# Mutations in a nanobody against an InsJ-like helix-turn-helix protein

The nanobody covers a helical surface of the insertion element IS150 protein InsJ-like helix-turn-helix domain-containing protein from Flavobacteriales. On this surface, small nonpolar side chains lie among polar and charged ones. All structures and binding effects are computed rather than measured, and may be mistaken.

Target sequence: MEHKRPDYKRIYNDIIAEKYPHKSADCQGILEKKELSVLDIIKLNTLIFDNKDKETKVFNNRHRSYNKSGILEILDYQKKNKLNNTEVASHFNLSRSTITKWKKLFLQTRV

Starting nanobody: QVQLQESGGGLVQAGGSLRLSCAASGSTGTIAIMGWYRQAPGKEREFVATIKSDGSPIYADSVKGRFTISRDNAKNTVYLQMNSLKPEDTAVYYCAVHVRYSGPPIEYYFYWGQGTQVTVSS

Predicted complex (target, then binder):
């Protein structure tokens, strides 16, 4: 069975509608494309998650987010920095199997 | 298609008030977010305020305490009460909505109004 990409358009629209309604216009041009590229996903993460929740720019050594936005941020970091699963897991103090599981959750085939 | 009709713009003296309205028609989906944006001459369009269907608002820092956003879900209408207006509030004000269609598939669309001019004289 061929695996399918996650429905990133729905995922990001859900995140925006729930937590970041003030970002919806900034993301409109990207989210209205027929298909989202890897670069589009990276740009969406930047537009939405620029550390606004805590006005400080302190980067926590330990990302504690297990919701969609936190997982996407970590996977985006991996892609942007061309890290393998072991390297990104080590950087965020996670297991390699956690990274593999997260990728499966966002890339698995829908039924 | 969703169509947006803004009203309530005009000319007002500094310190004055205006109330903008925007009615959405033609939607068969759920309007998840309604909001107001503005664009002054020579500037980029900027966020003013948004409101979710549950009534939770978010404001730009420049308008907090002076502007109030509200919505009437039964009429699919959003309002912007603008008090203590300043000349720097002069802009074209755009209504915008983010509509969720339950599908299948679940889809979201963003719609802009045509804008209404607000001019604040000193």
């Amino acid at each position: 069975m061929e695996h399918k990409r996650p429905d990133y358009k729905r995922i990001y629209n859900d995140i925006i509608a729930e937590k970041y309604p003030h970002k919806s216009a900034d993301c409109q041009g990207i989210l209205e494309k027929k298909e989202l590229s890897v670069l589009d996903i990276i740009k969406l993460n930047t537009l939405i998650f620029d550390n606004k929740d805590k006005e400080t720019k302190v980067f926590n050594n330990r990302h504690r987010s297990y919701n969609k936005s936190g997982i996407l941020e970590i996977l985006d970091y991996q892609k942007k920095n061309k890290l393998n699963n072991t390297e990104v897991a080590s950087h965020f103090n996670l297991s390699r199997s956690t990274i593999t599981k997260w990728k499966k959750l966002f890339l698995q085939t829908r039924v | 298609q969703v169509q947006l009709q803004e009203s309530g713009g005009g000319l007002v003296q500094a310190g004055g008030s205006l109330r903008l309205s925007c009615a959405a028609s033609g939607s068969t989906g759920t309007i998840a977010i309604m909001g107001w944006y503005r664009q002054a001459p020579g500037k980029e369009r900027e966020f003013v305020a948004t409101i979710k269907s549950d009534g939770s608002p978010i404001y730009a820092d420049s308008v907090k305490g002076r502007f109030t956003i509200s919505r009437d879900n039964a009429k699919n209408t959003v309002y912007l009460q603008m008090n203590s207006l300043k000349p720097e509030d002069t802009a074209v004000y755009y209504c915008a909505v983010h509509v969720r269609y339950s599908g299948p598939p679940i889809e979201y669309y963003f719609y802009w109004g045509q804008g209404t001019q607000v001019t604040v004289s000193s």

Numbering is sequential along each chain, not by an antibody scheme. Each trial mutates the baseline, the best design so far, and is compared with it.

## 1. A32V + I33V

A32V + I33V, both in CDR1, is predicted to improve binding. Binder A32 only grazes target A17, whereas the larger V32 rests against it. Shortening binder I33 gives up target I16 but keeps A17 and P21. The paired valines may fit this nonpolar patch better, though neither is tested alone. Both enter the baseline.

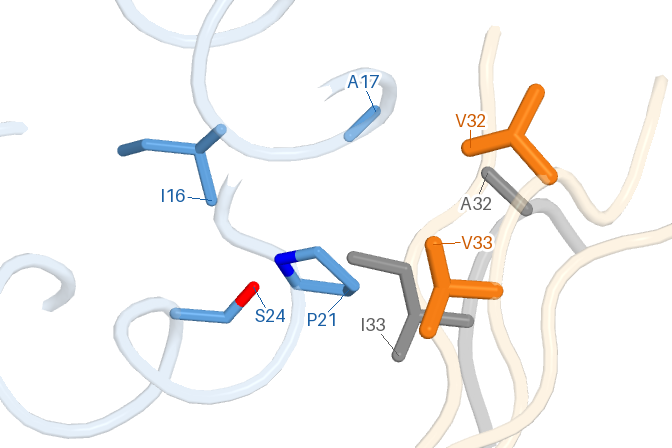
A32V + I33V, with old side chains gray, new ones orange, and target I16, A17, P21 and S24 blue. Throughout, dashed lines are the polar contacts of just the one model drawn; the text follows the consensus of the predictions, so the two can differ.

## 2. I58Y + I106M

With I58Y + I106M, predicted binding is reduced, and the baseline stands. Binder I58 in CDR2 lies against target P21 and H22, and binder I106 in CDR3 against target R10. Branched aliphatic chains may suit these sites better, but the variant cannot be placed reliably, so its contacts are unknown.

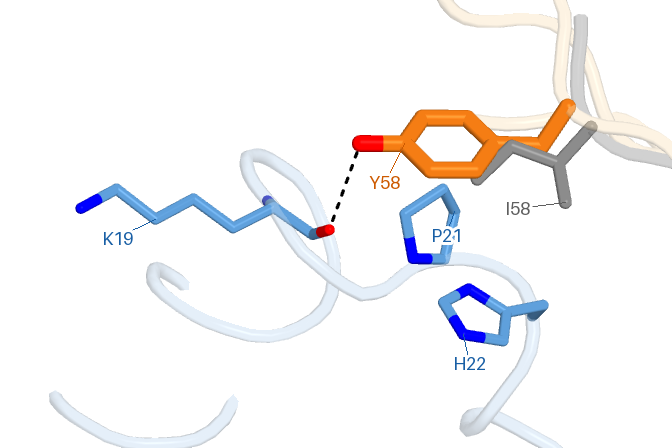
I58Y beside target K19, P21 and H22.

## 3. H98L + Y109K

The CDR3 pair H98L + Y109K improves predicted binding and is carried forward. Binder position 98 trades a hydrogen bond to target N13 for packing against A17, which binder V32 no longer contacts. Neither side chain at 109 engages the target consistently. Covering the alanine's methyl group with leucine plausibly helps, although an indirect effect of Y109K remains possible.

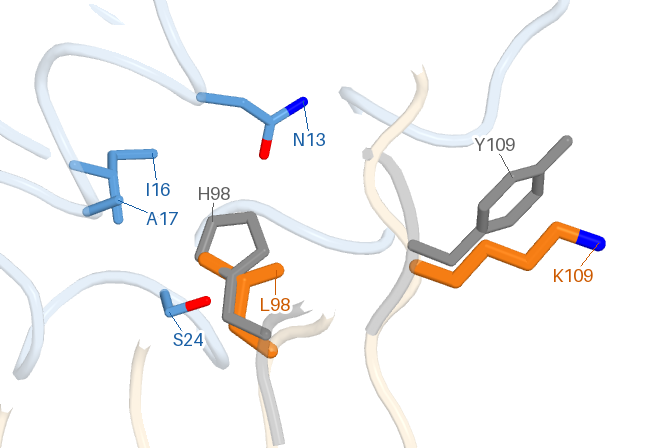
H98L + Y109K with target N13, I16, A17 and S24.

## 4. I58K + F110Y

I58K + F110Y is predicted to impair binding severely and is dropped. Lysine puts a charge where binder I58 meets target P21 and H22. Tyrosine adds a hydroxyl to the CDR3 ring lying on target S24, A25 and Q28. Either polar group could be costly to bury, but there is no dependable model to check.

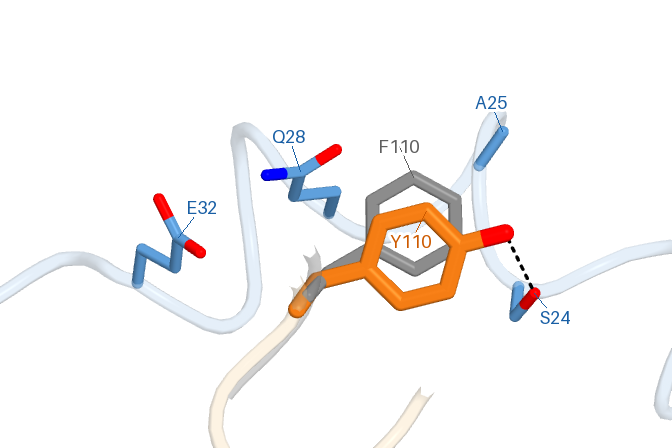
F110Y near target S24, A25, Q28 and E32.

## 5. I106D + Y108S

Predicted binding is greatly reduced by I106D + Y108S, so neither CDR3 mutation is kept. Binder Y108 covers target N13 and D14 and hydrogen-bonds to D14, and serine is probably too short to do the same. The variant's placement is uncertain, leaving no evidence that the new aspartate pairs with target R10.

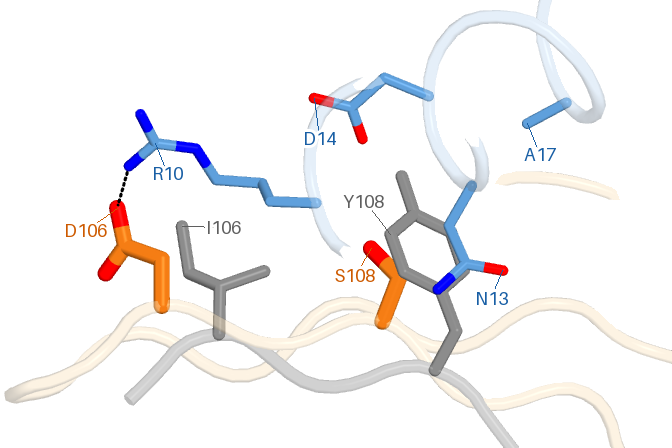
I106D + Y108S with target R10, N13, D14 and A17.

## 6. L98F + Y108W

L98F + Y108W sharply reduces predicted binding and is rejected. Binder F98 reaches target N13 and S24 as well as A17. Binder W108 retains packing against target N13 and D14 and adds R10, but the hydrogen bond to D14 disappears, as does binder I106's contact with R10. The larger rings touch more of the target, apparently without making up for what they displace.

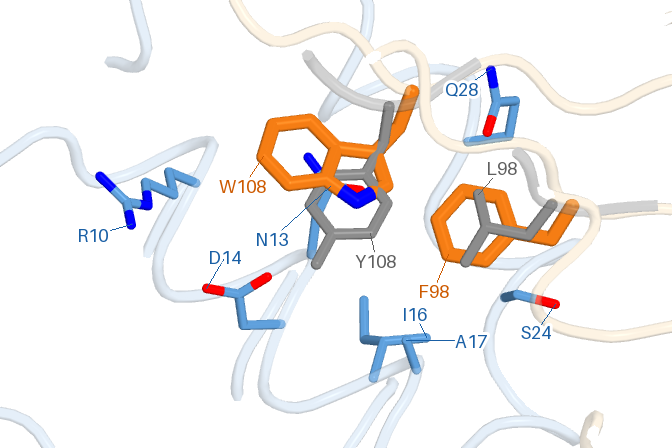
L98F + Y108W among target R10, N13, D14, A17 and S24.

## 7. I58L + Y108L

With I58L + Y108L, predicted binding is much reduced, and the baseline is retained. No reliable complex emerges. Binder position 58, which had faced target P21 and H22, stays nonpolar but changes its branching. Leucine at 108 lacks both the ring and the hydroxyl that engaged target D14, perhaps the greater loss.

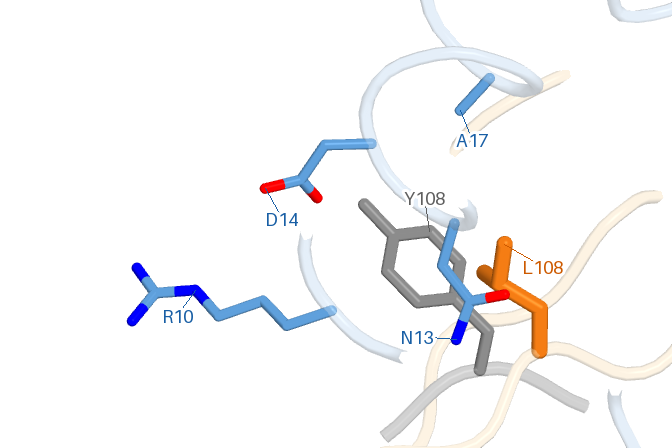
Y108L beside target R10, N13, D14 and A17.

## 8. K52M + Y108N

K52M + Y108N is predicted to impair binding greatly and is set aside. In the baseline, binder K52 in CDR2 forms a salt bridge with target E18, hydrogen-bonds to its backbone and leans on P21. Methionine cannot supply that charge or donor, while asparagine at 108 is polar but may fall short of target D14. Without a trustworthy structure, both explanations are tentative.

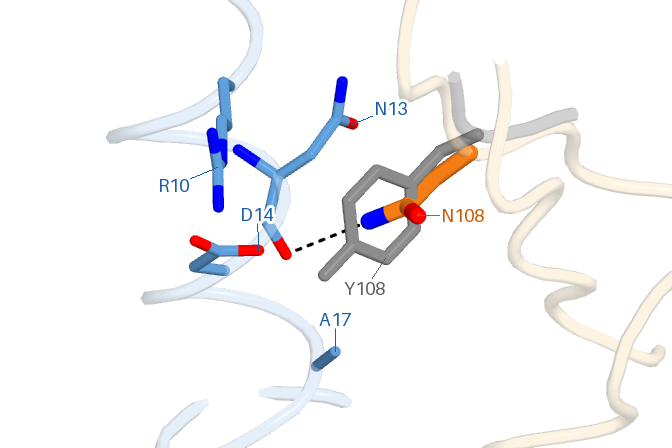
Y108N with target R10, N13, D14 and A17.

## 9. E107T + F110R

E107T + F110R, in CDR3, is predicted to improve binding, and both mutations join the baseline. Binder F110 offered only packing, against target S24, A25 and Q28. R110 keeps the Q28 contact and hydrogen-bonds to target N13 and to the side chain and backbone of S24. Its long, donor-rich side chain seems well matched to this polar patch. Binder position 107 makes no lasting contact before or after, though removing its negative charge could contribute.

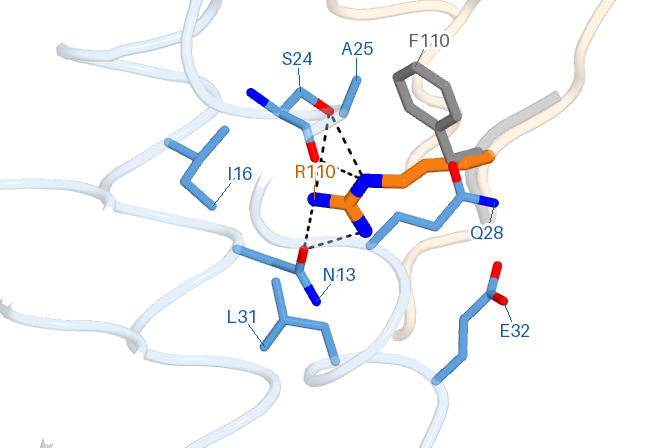
F110R among target N13, S24, A25 and Q28.

## 10. T50G + K52S

The CDR2 pair T50G + K52S strongly reduces predicted binding and is discarded. Both original side chains rest on target P21, and the lysine also holds E18. Trimming them probably uncovers the proline and removes the charge pairing, although the new arrangement is uncertain.

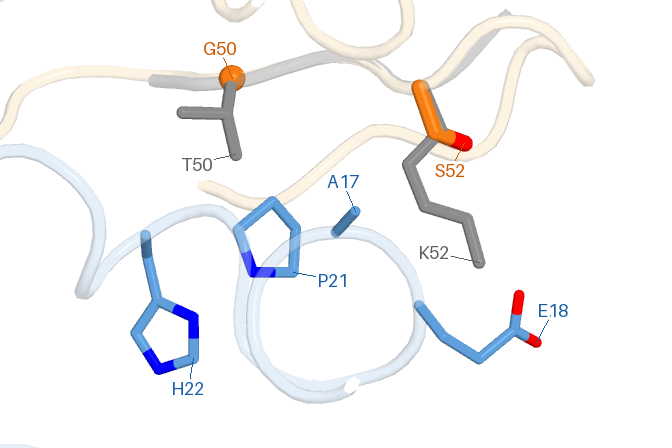
T50G + K52S, superimposed on the earlier design's pose, with target A17, E18, P21 and H22.

## 11. R100K + Y108I

Predicted binding falls steeply with R100K + Y108I, leaving the baseline in place. Binder R100 in CDR3 sits near the similarly charged target R10, and lysine would preserve that charge. Isoleucine at 108 cannot replace the hydroxyl's bond to target D14. The variant, which has no dependable model, may thus lose an attraction without relieving a repulsion.

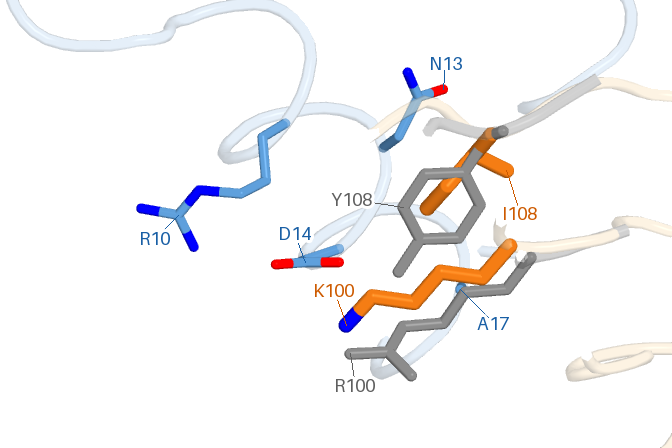
R100K + Y108I near target R10, N13, D14 and A17.

## 12. K52Y + Y108W

K52Y + Y108W is predicted to impair binding severely and is not adopted. Tyrosine at binder position 52 cannot form the salt bridge to target E18, and tryptophan at 108 lacked the bond to target D14 in trial 6. Both polar links may be missing here, but the new contacts cannot be assigned.

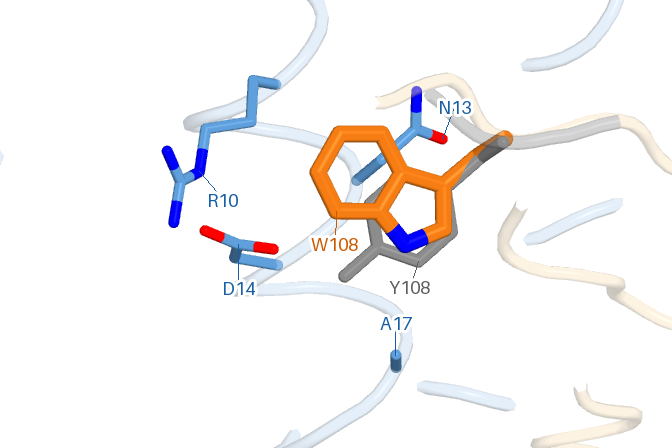
Y108W, superimposed on the earlier design's pose, with target R10, N13, D14 and A17.

## 13. I58V + R110M

I58V + R110M reduces predicted binding and is not kept. Binder V58 still touches target H22 but loses P21. Binder M110 lies against target S24, A25 and Q28, and its backbone hydrogen-bonds to E32, but arginine's bonds to N13 and S24 are gone. The losses at either position could explain the decline.

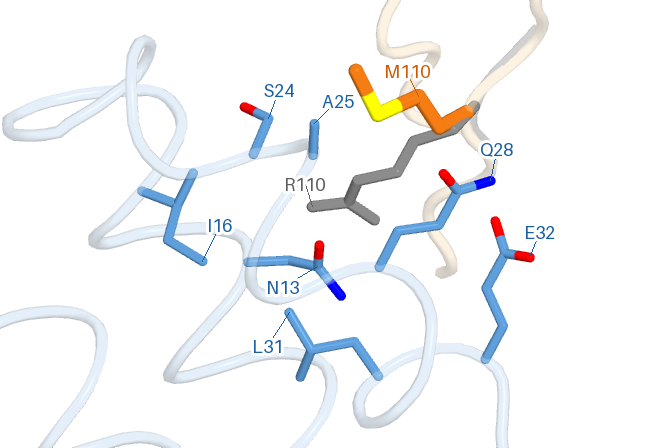
R110M with target N13, S24, A25, Q28 and E32.

## 14. Y108T + R110N

With Y108T + R110N, predicted binding is greatly reduced, and the baseline holds. Both replacements can form hydrogen bonds, but they may be too short to reach the former partners, target D14 for the tyrosine and N13 and S24 for the arginine. The model is too uncertain to confirm this.

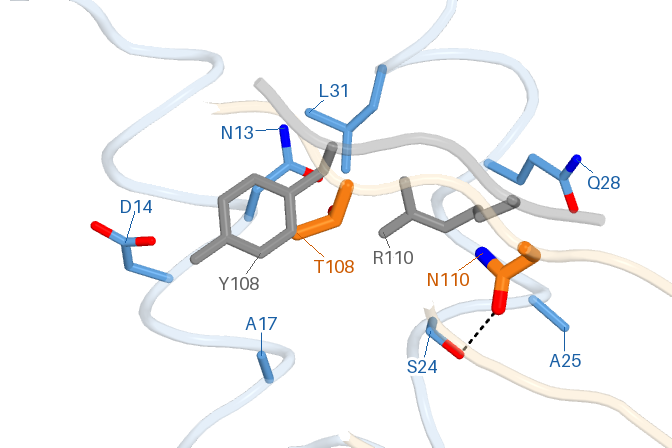
Y108T + R110N near target N13, D14, S24 and Q28.

## 15. T50I + Y108R

T50I + Y108R causes a large reduction in predicted binding and is dropped. Isoleucine adds bulk where binder T50 meets target P21. Arginine at 108 could in principle pair with target D14, but it removes the aromatic ring and may be repelled by target R10. No reliable placement distinguishes these possibilities.

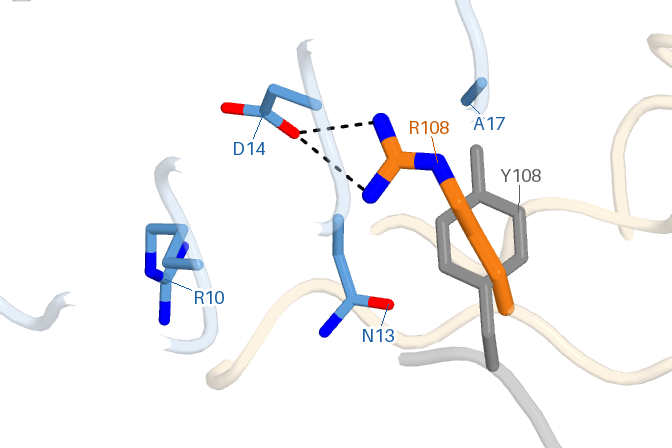
Y108R beside target R10, N13, D14 and A17.

## 16. V33I + R110L

V33I + R110L is predicted to impair binding strongly and is rejected. Binder V33 by now touches only target P21; isoleucine regains A17, while binder L98 loses it. Binder L110 contacts target A25 and Q28 without any of arginine's hydrogen bonds. Both the missing bonds and competition for A17 may matter.

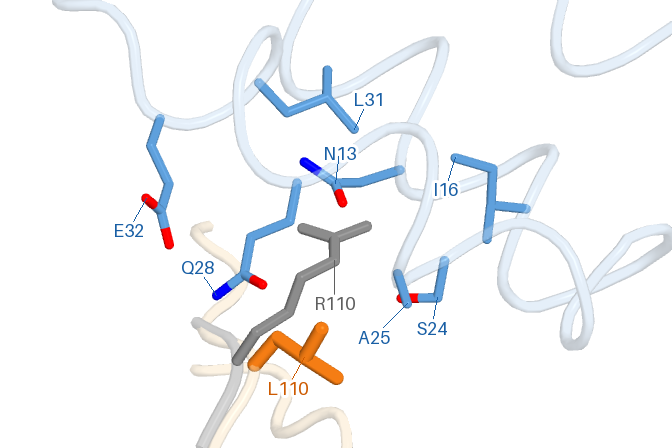
R110L among target N13, S24, A25 and Q28.

## 17. I106T + R110H

Predicted binding is reduced by I106T + R110H, and neither mutation is retained. Binder T106 preserves packing against target R10, and binder R100 is no longer close to that like charge. Binder H110 contacts target S24, A25 and Q28, hydrogen-bonding to S24 and, through its own backbone, to E32. These changes apparently do not offset the lost bonds to target N13 and the S24 backbone, though I106T may also carry a cost.

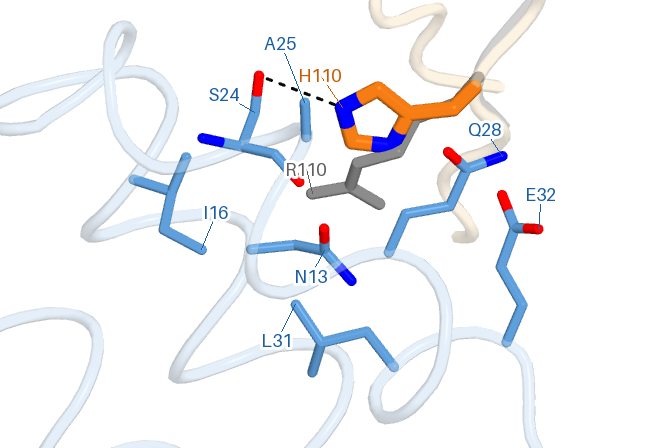
R110H with target N13, S24, A25, Q28 and E32.

## The resulting design and what the predictions favor

The best design is that of trial 9, carrying A32V + I33V + H98L + E107T + Y109K + F110R. Its predicted binding is greatly improved over the start, and its interface is modelled with confidence.

Final nanobody: QVQLQESGGGLVQAGGSLRLSCAASGSTGTIVVMGWYRQAPGKEREFVATIKSDGSPIYADSVKGRFTISRDNAKNTVYLQMNSLKPEDTAVYYCAVLVRYSGPPITYKRYWGQGTQVTVSS

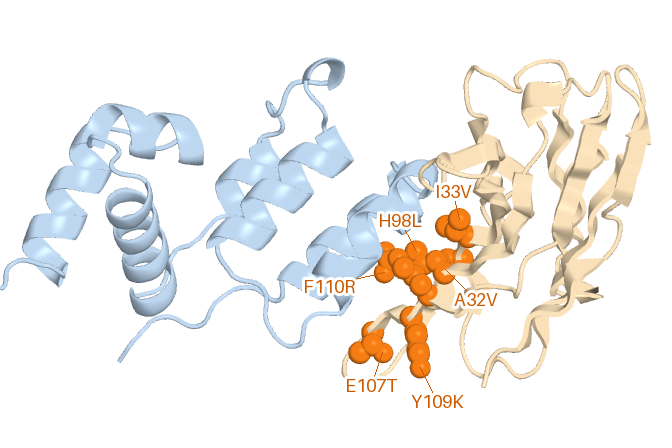
The whole final complex, with the target pale blue, the binder pale orange and side chains that differ from the start as orange spheres.

Because every trial pairs two mutations, preferences at single positions are inferences. The predictions favor three polar anchors on the binder: K52 for target E18, Y108 for target N13 and D14, and R110 for target N13 and S24. These call, respectively, for a positive charge, a ring bearing a hydroxyl, and a long hydrogen-bond donor.

Around them, the predictions favor moderately sized, largely nonpolar side chains. Binder V33, T50 and I58 surround target P21, binder L98 covers target A17, and binder I106 lies along target R10. The unmutated framework completes the interface, with Y37 on target A25, F47 on target H22, and W112 on target A25 while hydrogen-bonding to Q28.

The predictions argue against shortening the anchors, exchanging them for purely nonpolar groups, or enlarging positions 98 and 108 together merely to add contact. Every variant that replaces binder K52, I58, I106, Y108 or R110 has reduced predicted binding.